# A helical minibinder for an *Aureobasidium pullulans* transcription factor domain-containing protein

The binder covers a surface formed by neighbouring target helices and their adjoining loops, where aromatic and aliphatic side chains lie among polar ones. The target is a transcription factor domain-containing protein from *Aureobasidium pullulans*, possibly a single domain of it.

Target sequence: MSAPKTWSDYQMSFSKVSLICPIDVERVKTRWLEAFAPDLERRPKVLSPGVTFFTLTTLRSWPRMLTQSGTGSPPFIHPSQLWNSDYPPPLARCVNMAHMWANQVSGGEDIVRETILREAQALFELDGSSSSNDMGRLATLQAYLLLCLMLLPSSPDEPMSMPQQVKINLQELTARSAKDGLLCPAEQSGSRPDHLSWILAEAKRRTLYAVYMFDDVVNTLNEMPCVLGDELGILPMTCSKMLWLGCSSQETWEEQYNANLAAGKHLRLEELWMHPGDEKTRKRRERWLAAVDEFGLMIYAVASITQLH

Starting binder, 63 residues: NLLDQYKVVYKKSEKLADEFRELIKNAKNKKDKERYKKYLKKLQKRLKKLSKKIKELEEEEKK

The two are predicted to dock like this:
């Protein structure tokens, strides 16, 4: 099948994809509230200053990647989403905002901030008004998240001010994307999914993990408890670096995916919280850590701090 | 300590409740107004539980 020539053609190439949502979408939708209504049966999750600085700095680096040739894409945007050398319409507008944000002059920060907030509201309203398919909703969520990342302070010592409406809308878009599905049926049964279905599912899961880390940094900067992320526990961890970035053809991807299946079942997020003394679980985590990209390592640093019970 | 953490959360939750009251008052359409009312109700329910927990921890500290 030839490469899509328009954004509409690209979205339509995913029209037959059918995904499963194995998680409680209502918990995703209301996650932002958890910091204000903590689980009183658990000790609050707290990120260390080192993890906070690392995570904040890395999150802010992703919108900057949109302004720089040759640095790659944010880790939740699959290379195939960058069709014909350009970003699709929701992300293309985000590229323009990223340039303005990255090149802002001292004293112009308030104007840039207000422009970003206006653009975020426009994206939210667009998603609610059109009959977009699953890939189109994902692109809108990814663009919205990138705008949220531009609103983060440049250091942990700076004041954090993010309107509640922005956080509520981010969770709403995240829940809408999750409801469309997060998992290929083949992934659940331990077989190879079709390539397009996998691209969509993996990019969606990576986007949800990015939102989770964003929520924890925002809460930490506001001196509030972090979210636990246990509603994501049954989701596959991110794939190997090779599968995400190293496969330029369907045939190469199929070969690499089959090799990964021979190595065993995918690691789940909740397995990062299991007892380290279990040798089988330890080996599974070690294998995953050896193969992931920097995004996977970042998730590991934030998620492994979670204390369940 | 945990008591101090819960007191900070409680104070910020009260401020958030006030923000929701303003959002409800100024809502431009019924859909948003009902959304904010739903969230305020959830928050108020958790504030009651949090207040009870704070009282329990204060009593333990007196011992």
């Amino acid at each position: 099948m030839s490469a899509p020539k328009t954004w509409s053609d690209y979205q339509m190439s995913f029209s037959k994809v059918s995904l499963i949502c194995p998680i409680d979408v209502e918990r995703v939708k209301t996650r932002w509230l958890e910091a204000f209504a903590p689980d009183l049966e658990r000790r609050p999750k707290v990120l260390s200053p080192g993890v906070t600085f690392f995570t904040l700095t890395t999150l802010r680096s992703w919108p900057r990647m949109l302004t720089q040739s040759g640095t790659g894409s944010p880790p939740f945007i699959h290379p195939s989403q960058l069709w014909n050398s350009d970003y699709p319409p929701p992300l293309a507008r985000c590229v323009n905002m990223a340039h303005m944000w990255a090149n802002q002059v001292s004293g112009g920060e308030d104007i840039v901030r207000e422009t970003i907030l206006r653009e975020a509201q426009a994206l939210f309203e667009l998603d609610g008004s059109s009959s977009s398919n699953d890939m189109g909703r994902l692109a809108t969520l990814q663009a919205y998240l990138l705008l949220c990342l531009m609103l983060l302070p440049s250091s942990p010592d700076e004041p954090m001010s993010m309107p509640q409406q922005v956080k509520i809308n981010l969770q709403e878009l995240t829940a809408r994307s999750a409801k469309d599905g997060l998992l290929c049926p083949a992934e659940q049964s331990g077989s190879r999914p079709d390539h397009l279905s996998w691209i969509l599912a993996e990019a969606k899961r990576r986007t949800l993990y990015a939102v989770y880390m964003f929520d924890d940094v925002v809460n930490t900067l506001n001196e509030m408890p972090c979210v636990l992320g246990d509603e994501l526990g049954i989701l596959p961890m991110t794939c190997s670096k090779m599968l995400w970035l190293g496969c330029s053809s369907q045939e190469t991807w199929e070969e690499q995916y089959n090799a990964n299946l021979a190595a065993g079942k995918h690691l789940r997020l909740e397995e990062l919280w299991m007892h380290p003394g279990d040798e089988k679980t330890r080996k599974r985590r070690e294998r995953w850590l050896a193969a992931v990209d920097e995004f996977g390592l970042m998730i590991y640093a934030v998620a492994s701090i979670t204390q369940l019970h | 300590n945990l008591l101090d953490q819960y007191k900070v959360v409680y104070k910020k939750s009260e401020k958030l409740a006030d923000e929701f009251r303003e959002l409800i008052k100024n809502a431009k359409n019924k859909k948003d107004k009902e959304r904010y009312k739903k969230y305020l109700k959830k928050l108020q329910k958790r504030l009651k539980k949090l207040s009870k927990k704070i009282k329990e921890l204060e009593e333990e500290e007196k011992k």

Target Trp32, Leu33, Phe36 and Ile168 form a hydrophobic patch, bordered by Gln164, Gln165 and Asn169 and by loops carrying Pro38, Leu40 and Asn222 to Pro225. The binder lays two helices across this surface. Every structure and binding outcome here comes from computation, not experiment. Each mutant is made from, and compared with, the best design so far, called the baseline.

## The central patch and the Asn222 loop

When L16V+R35A is introduced, the predicted complex is weaker. In the binder's first helix, Val16 keeps leucine's contacts with target Phe36 and Gln164, and binder Glu19 gains a hydrogen bond to the Gln164 backbone. In the second helix, Ala35 loses arginine's hydrogen bond to target Asn169. That loss is a plausible cause, but this mutant alone cannot separate the changes.

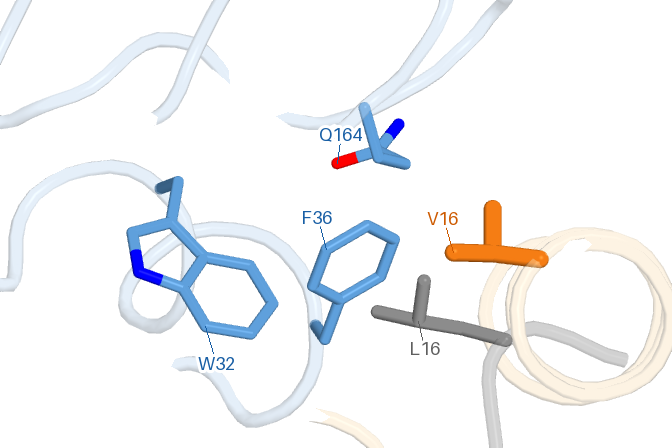
L16V beside target Trp32, Phe36 and Gln164, with the old side chain gray, the new one orange and target residues blue. Dashes in these pictures mark polar contacts in a single prediction; the description keeps to bonds found in a majority of the models.

Against the target, K12E is predicted to perform worse than the baseline. Binder Lys12, in the first helix, packs against target Met224 and hydrogen-bonds to the Asn222 backbone. Glutamate retains only the packing. It cannot donate that bond, and its charge may sit poorly near target Glu223.

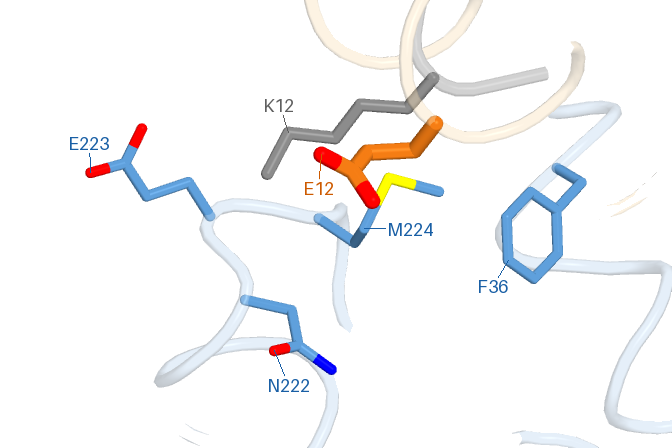
K12E with target Phe36, Asn222, Glu223 and Met224.

K12D is expected to impair binding severely. No reliable bound arrangement emerges, so its contacts cannot be read. Aspartate shares glutamate's charge but is shorter and less suited to a helix, which may account for the larger penalty.

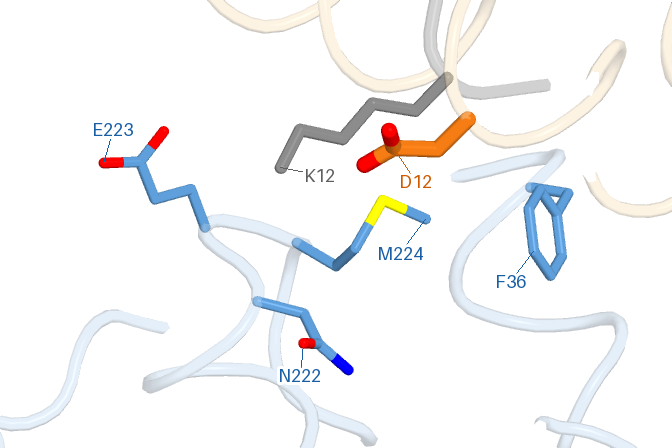
K12D with target Phe36, Asn222, Glu223 and Met224.

The K12V+K42Y mutant is predicted to bind less strongly. Val12 still meets target Met224 but lacks the bond to Asn222, while Tyr42, in the second helix, rests on target Leu33 as lysine did. Either change could be responsible, and the baseline keeps both lysines.

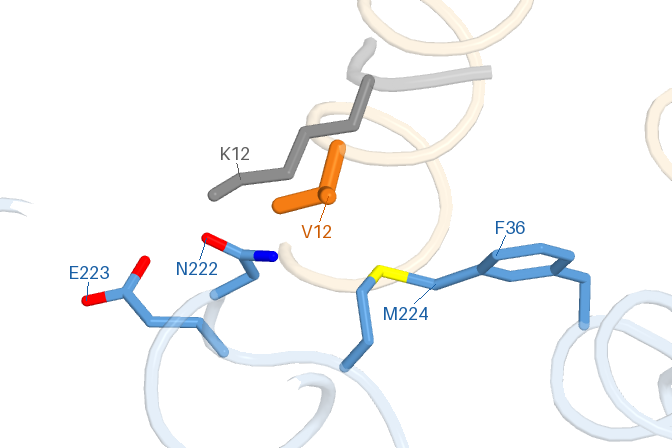
K12V with target Phe36, Asn222, Glu223 and Met224.

When L16V is introduced alone, the modelled complex is tighter, and this mutant becomes the baseline. Val16 still touches target Phe36 and Gln164, and binder Glu19 again packs against Gln164 and bonds to its backbone. The smaller side chain may let the helix settle closer. The result also implicates R35A in the earlier double mutant's decline.

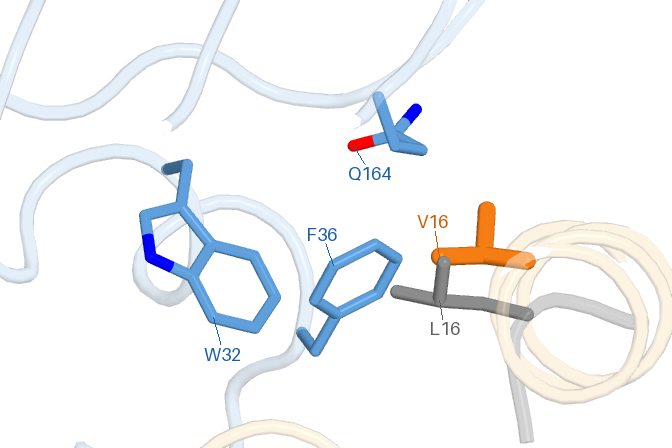
L16V among target Trp32, Phe36 and Gln164.

## The face around Gln164 and Ile168

Y39F performs on par with the baseline in the prediction and is not retained. Either ring at this second-helix position packs against target Trp32 and Ile168, suggesting that the hydroxyl adds little. Nearby, binder Arg35 shifts from target Phe124 to Ile168.

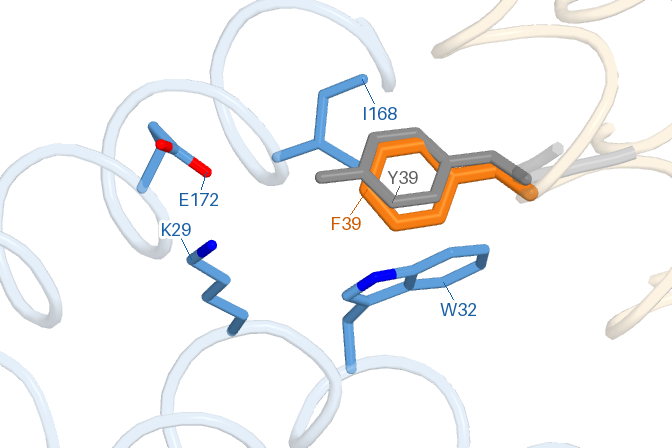
Y39F with target Lys29, Trp32, Ile168 and Glu172.

R35D is predicted to impair binding greatly. Binder Arg35 reaches target Phe124 and hydrogen-bonds to Asn169, whereas aspartate makes no lasting contact. Besides being short, it may be repelled by target Glu172.

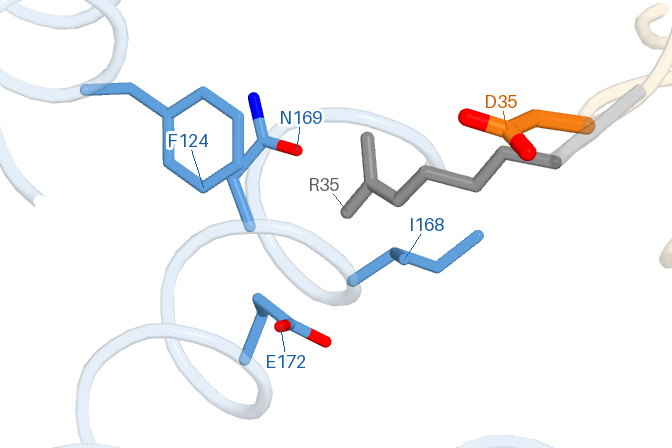
R35D with target Phe124, Ile168, Asn169 and Glu172.

The R35L mutant is expected to bind less strongly. Leucine also fails to engage the target, and binder Lys12 loses its bond to target Asn222. Hydrophobic bulk apparently cannot replace arginine's reach and hydrogen-bond donors.

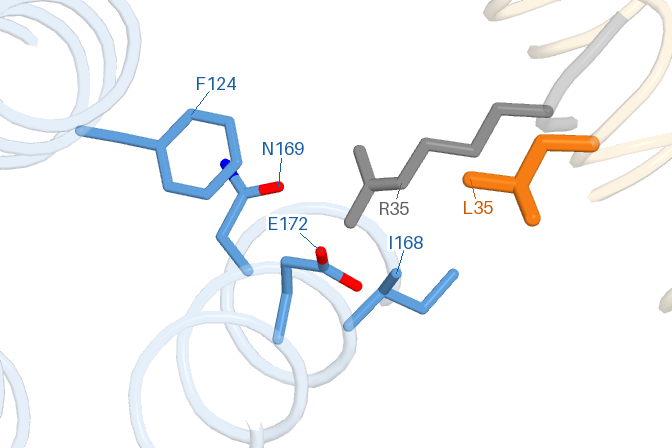
R35L with target Phe124, Ile168, Asn169 and Glu172.

With E19Y, the computed complex is weaker. Tyrosine lies against target Gln164 and Gln165 but gives up glutamate's bond to the Gln164 backbone. Binder Leu23 and Tyr36 both lose contact with Gln165, so the ring seems to disrupt this polar edge.

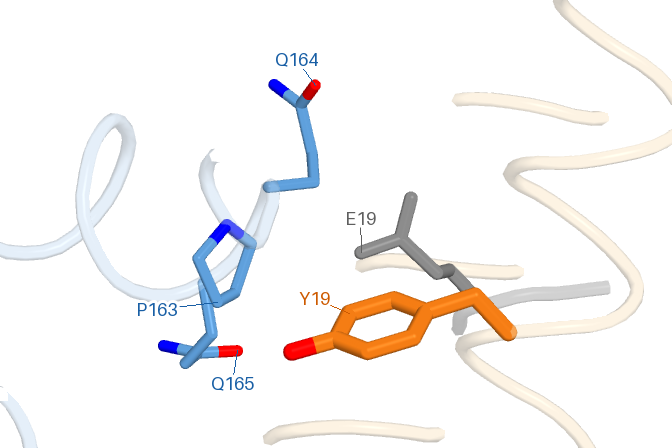
E19Y with target Pro163, Gln164 and Gln165.

## Along the Trp32 helix

R46N is predicted to outperform the baseline and is carried forward. In the current model, second-helix Arg46 packs against target Leu33 and Phe36, bonds to the Leu33 backbone and forms a salt bridge with Glu34. Asparagine only grazes Leu33 and Ala37, while binder Tyr6 gains packing on target Leu40. The contacts do not readily explain the improvement.

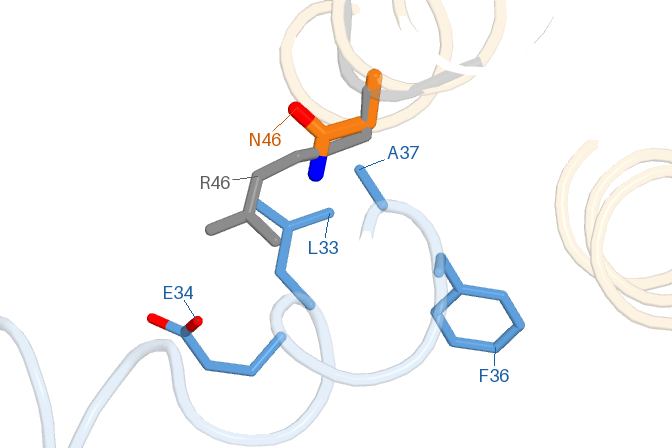
R46N with target Leu33, Glu34, Phe36 and Ala37.

Y39L is expected to impair binding. Leucine still touches target Trp32 and Ile168, and new contacts elsewhere, including a salt bridge from binder Lys12 to target Glu223, do not compensate. Since phenylalanine is tolerated, a broad, flat ring probably covers this patch better.

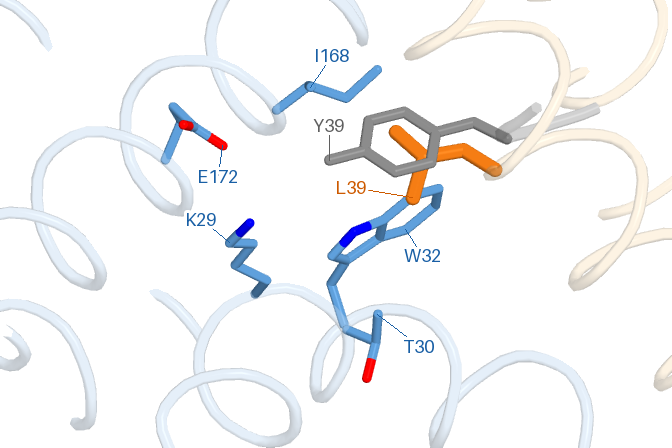
Y39L with target Lys29, Thr30, Trp32, Ile168 and Glu172.

The F20Y+N46Y mutant is predicted to bind less strongly. In the first helix, Tyr20 keeps phenylalanine's packing on target Trp32 and Ile168 but loses Gln164. Tyr46 leans more fully on target Leu33 and Ala37 than asparagine does, while binder Tyr6 leaves Leu40 for Pro44. The added bulk may shift the binder, though neither change can be singled out.

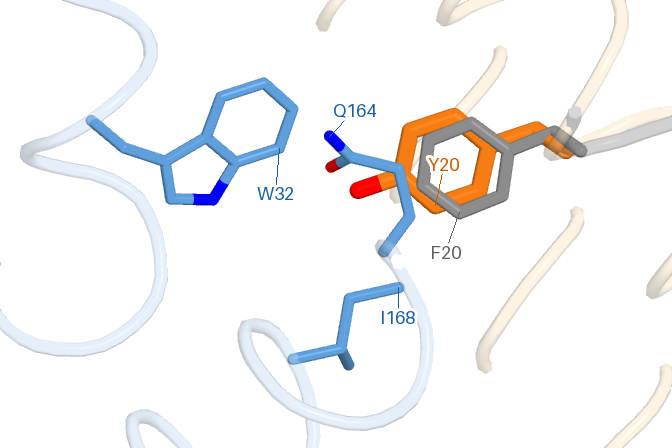
F20Y with target Trp32, Gln164 and Ile168.

When V8R+S13A is introduced, the predicted complex is tighter, and both first-helix changes join the baseline. Arg8, like valine, only brushes target Glu223, and Ala13 sits against target Phe36 as serine does. The contacts therefore leave the gain unexplained. Alanine's helix preference and nonpolar character could help, as could a positive charge near Glu223.

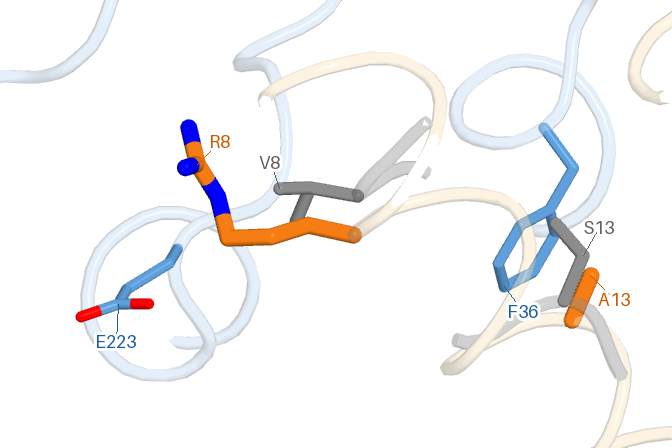
V8R+S13A with target Phe36 and Glu223.

V16Y performs far worse than the baseline in the prediction. Tyrosine keeps valine's contacts and adds target Trp32 and a hydrogen bond to Gln164. However, binder Phe20, Tyr36 and Leu43 lose their packing on target Gln164, Ile168 and Trp32, respectively. The ring probably crowds its neighbours, consistent with valine's advantage over leucine.

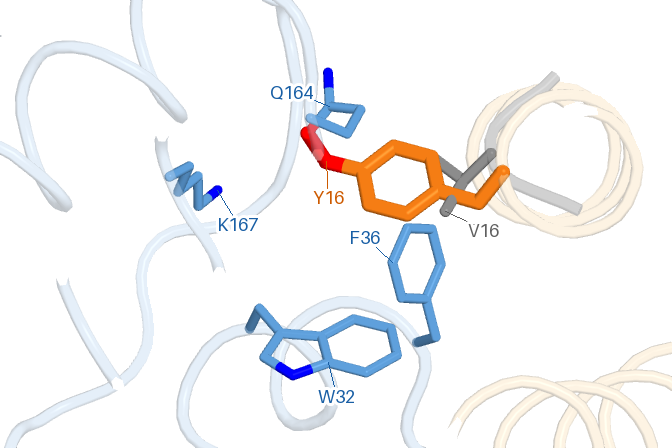
V16Y with target Trp32, Phe36, Gln164 and Lys167.

F20R is expected to impair binding severely. Arginine trades packing on target Trp32, Gln164 and Ile168 for a hydrogen bond to Gln165, and binder Glu19 and Tyr36 lose their bonds to the two glutamines. A flexible, charged side chain appears ill suited to this hydrophobic site.

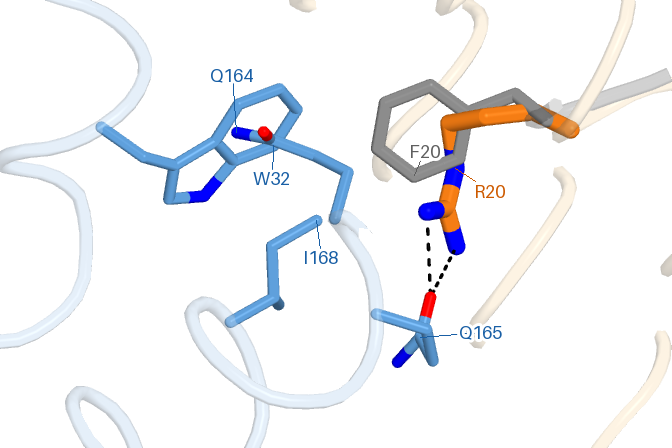
F20R with target Trp32, Gln164, Gln165 and Ile168.

## The loop from Pro38 to Leu40

The Y6A mutant is predicted to bind about as strongly as the baseline and is not adopted. Early in the first helix, Tyr6 packs against target Leu40 and hydrogen-bonds to the backbone of Pro38 and Leu40. Alanine makes only glancing contact with Leu40, which binder Val9 no longer reaches. These peripheral contacts seem to contribute little.

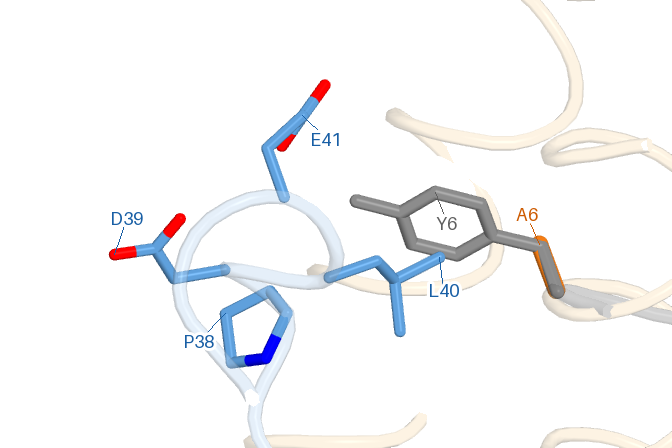
Y6A with target Pro38, Asp39, Leu40 and Glu41.

With Y6H+R35L, the modelled complex is much weaker. Neither new side chain holds on to the target, so Tyr6's loop contacts and Arg35's bonds to Asn169 and the Ile168 backbone all disappear. Binder Lys42 also loses a salt bridge to target Glu26. R35L is unfavourable alone on an earlier baseline, but histidine's share is unresolved.

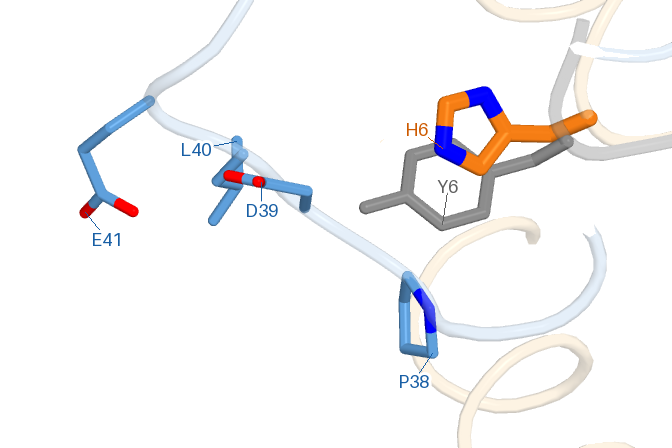
Y6H with target Pro38, Asp39, Leu40 and Glu41.

## The final interface

The best design carries V8R+S13A+L16V+R46N. It is predicted to bind far better than the starting binder, with a confidently modelled interface.

Final sequence: NLLDQYKRVYKKAEKVADEFRELIKNAKNKKDKERYKKYLKKLQKNLKKLSKKIKELEEEEKK

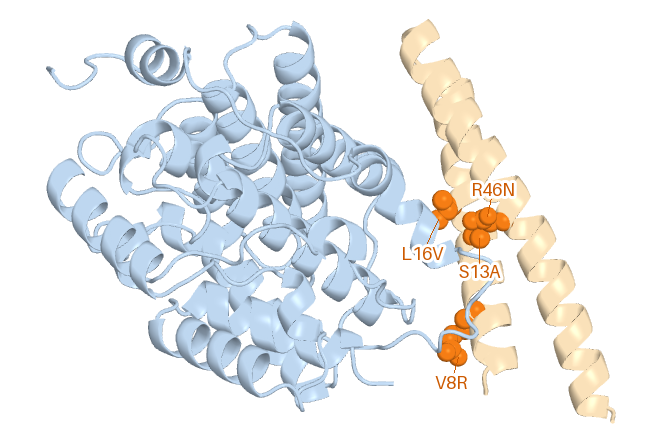
The whole final complex, with the target pale blue, the binder pale orange and side chains that differ from the start as orange spheres.

The predictions favor a close hydrophobic fit over target Trp32, Phe36 and Ile168. Binder position 20 suits phenylalanine, position 39 an aromatic ring, and position 16 a compact side chain such as valine. Binder Val9, Ala13 and Leu43 complete the cover of Phe36, although Ala13 is supported only together with Arg8.

Around this core, the models favor binder Arg35 reaching target Ile168 and Asn169, and Glu19 against Gln164. Lysine is preferred at position 12, though in the final model it packs on target Met224 without the Asn222 bond. Asparagine is preferred to arginine at 46 and ends up bonded to the backbone of target Phe36. Position 6 tolerates alanine.

The predictions argue against acidic residues at 12 or 35, shorter nonpolar ones at 35, tyrosine at 16 or 19, arginine at 20 and leucine at 39. Extra contacts by one side chain are no assurance of a gain, especially when its neighbours lose theirs.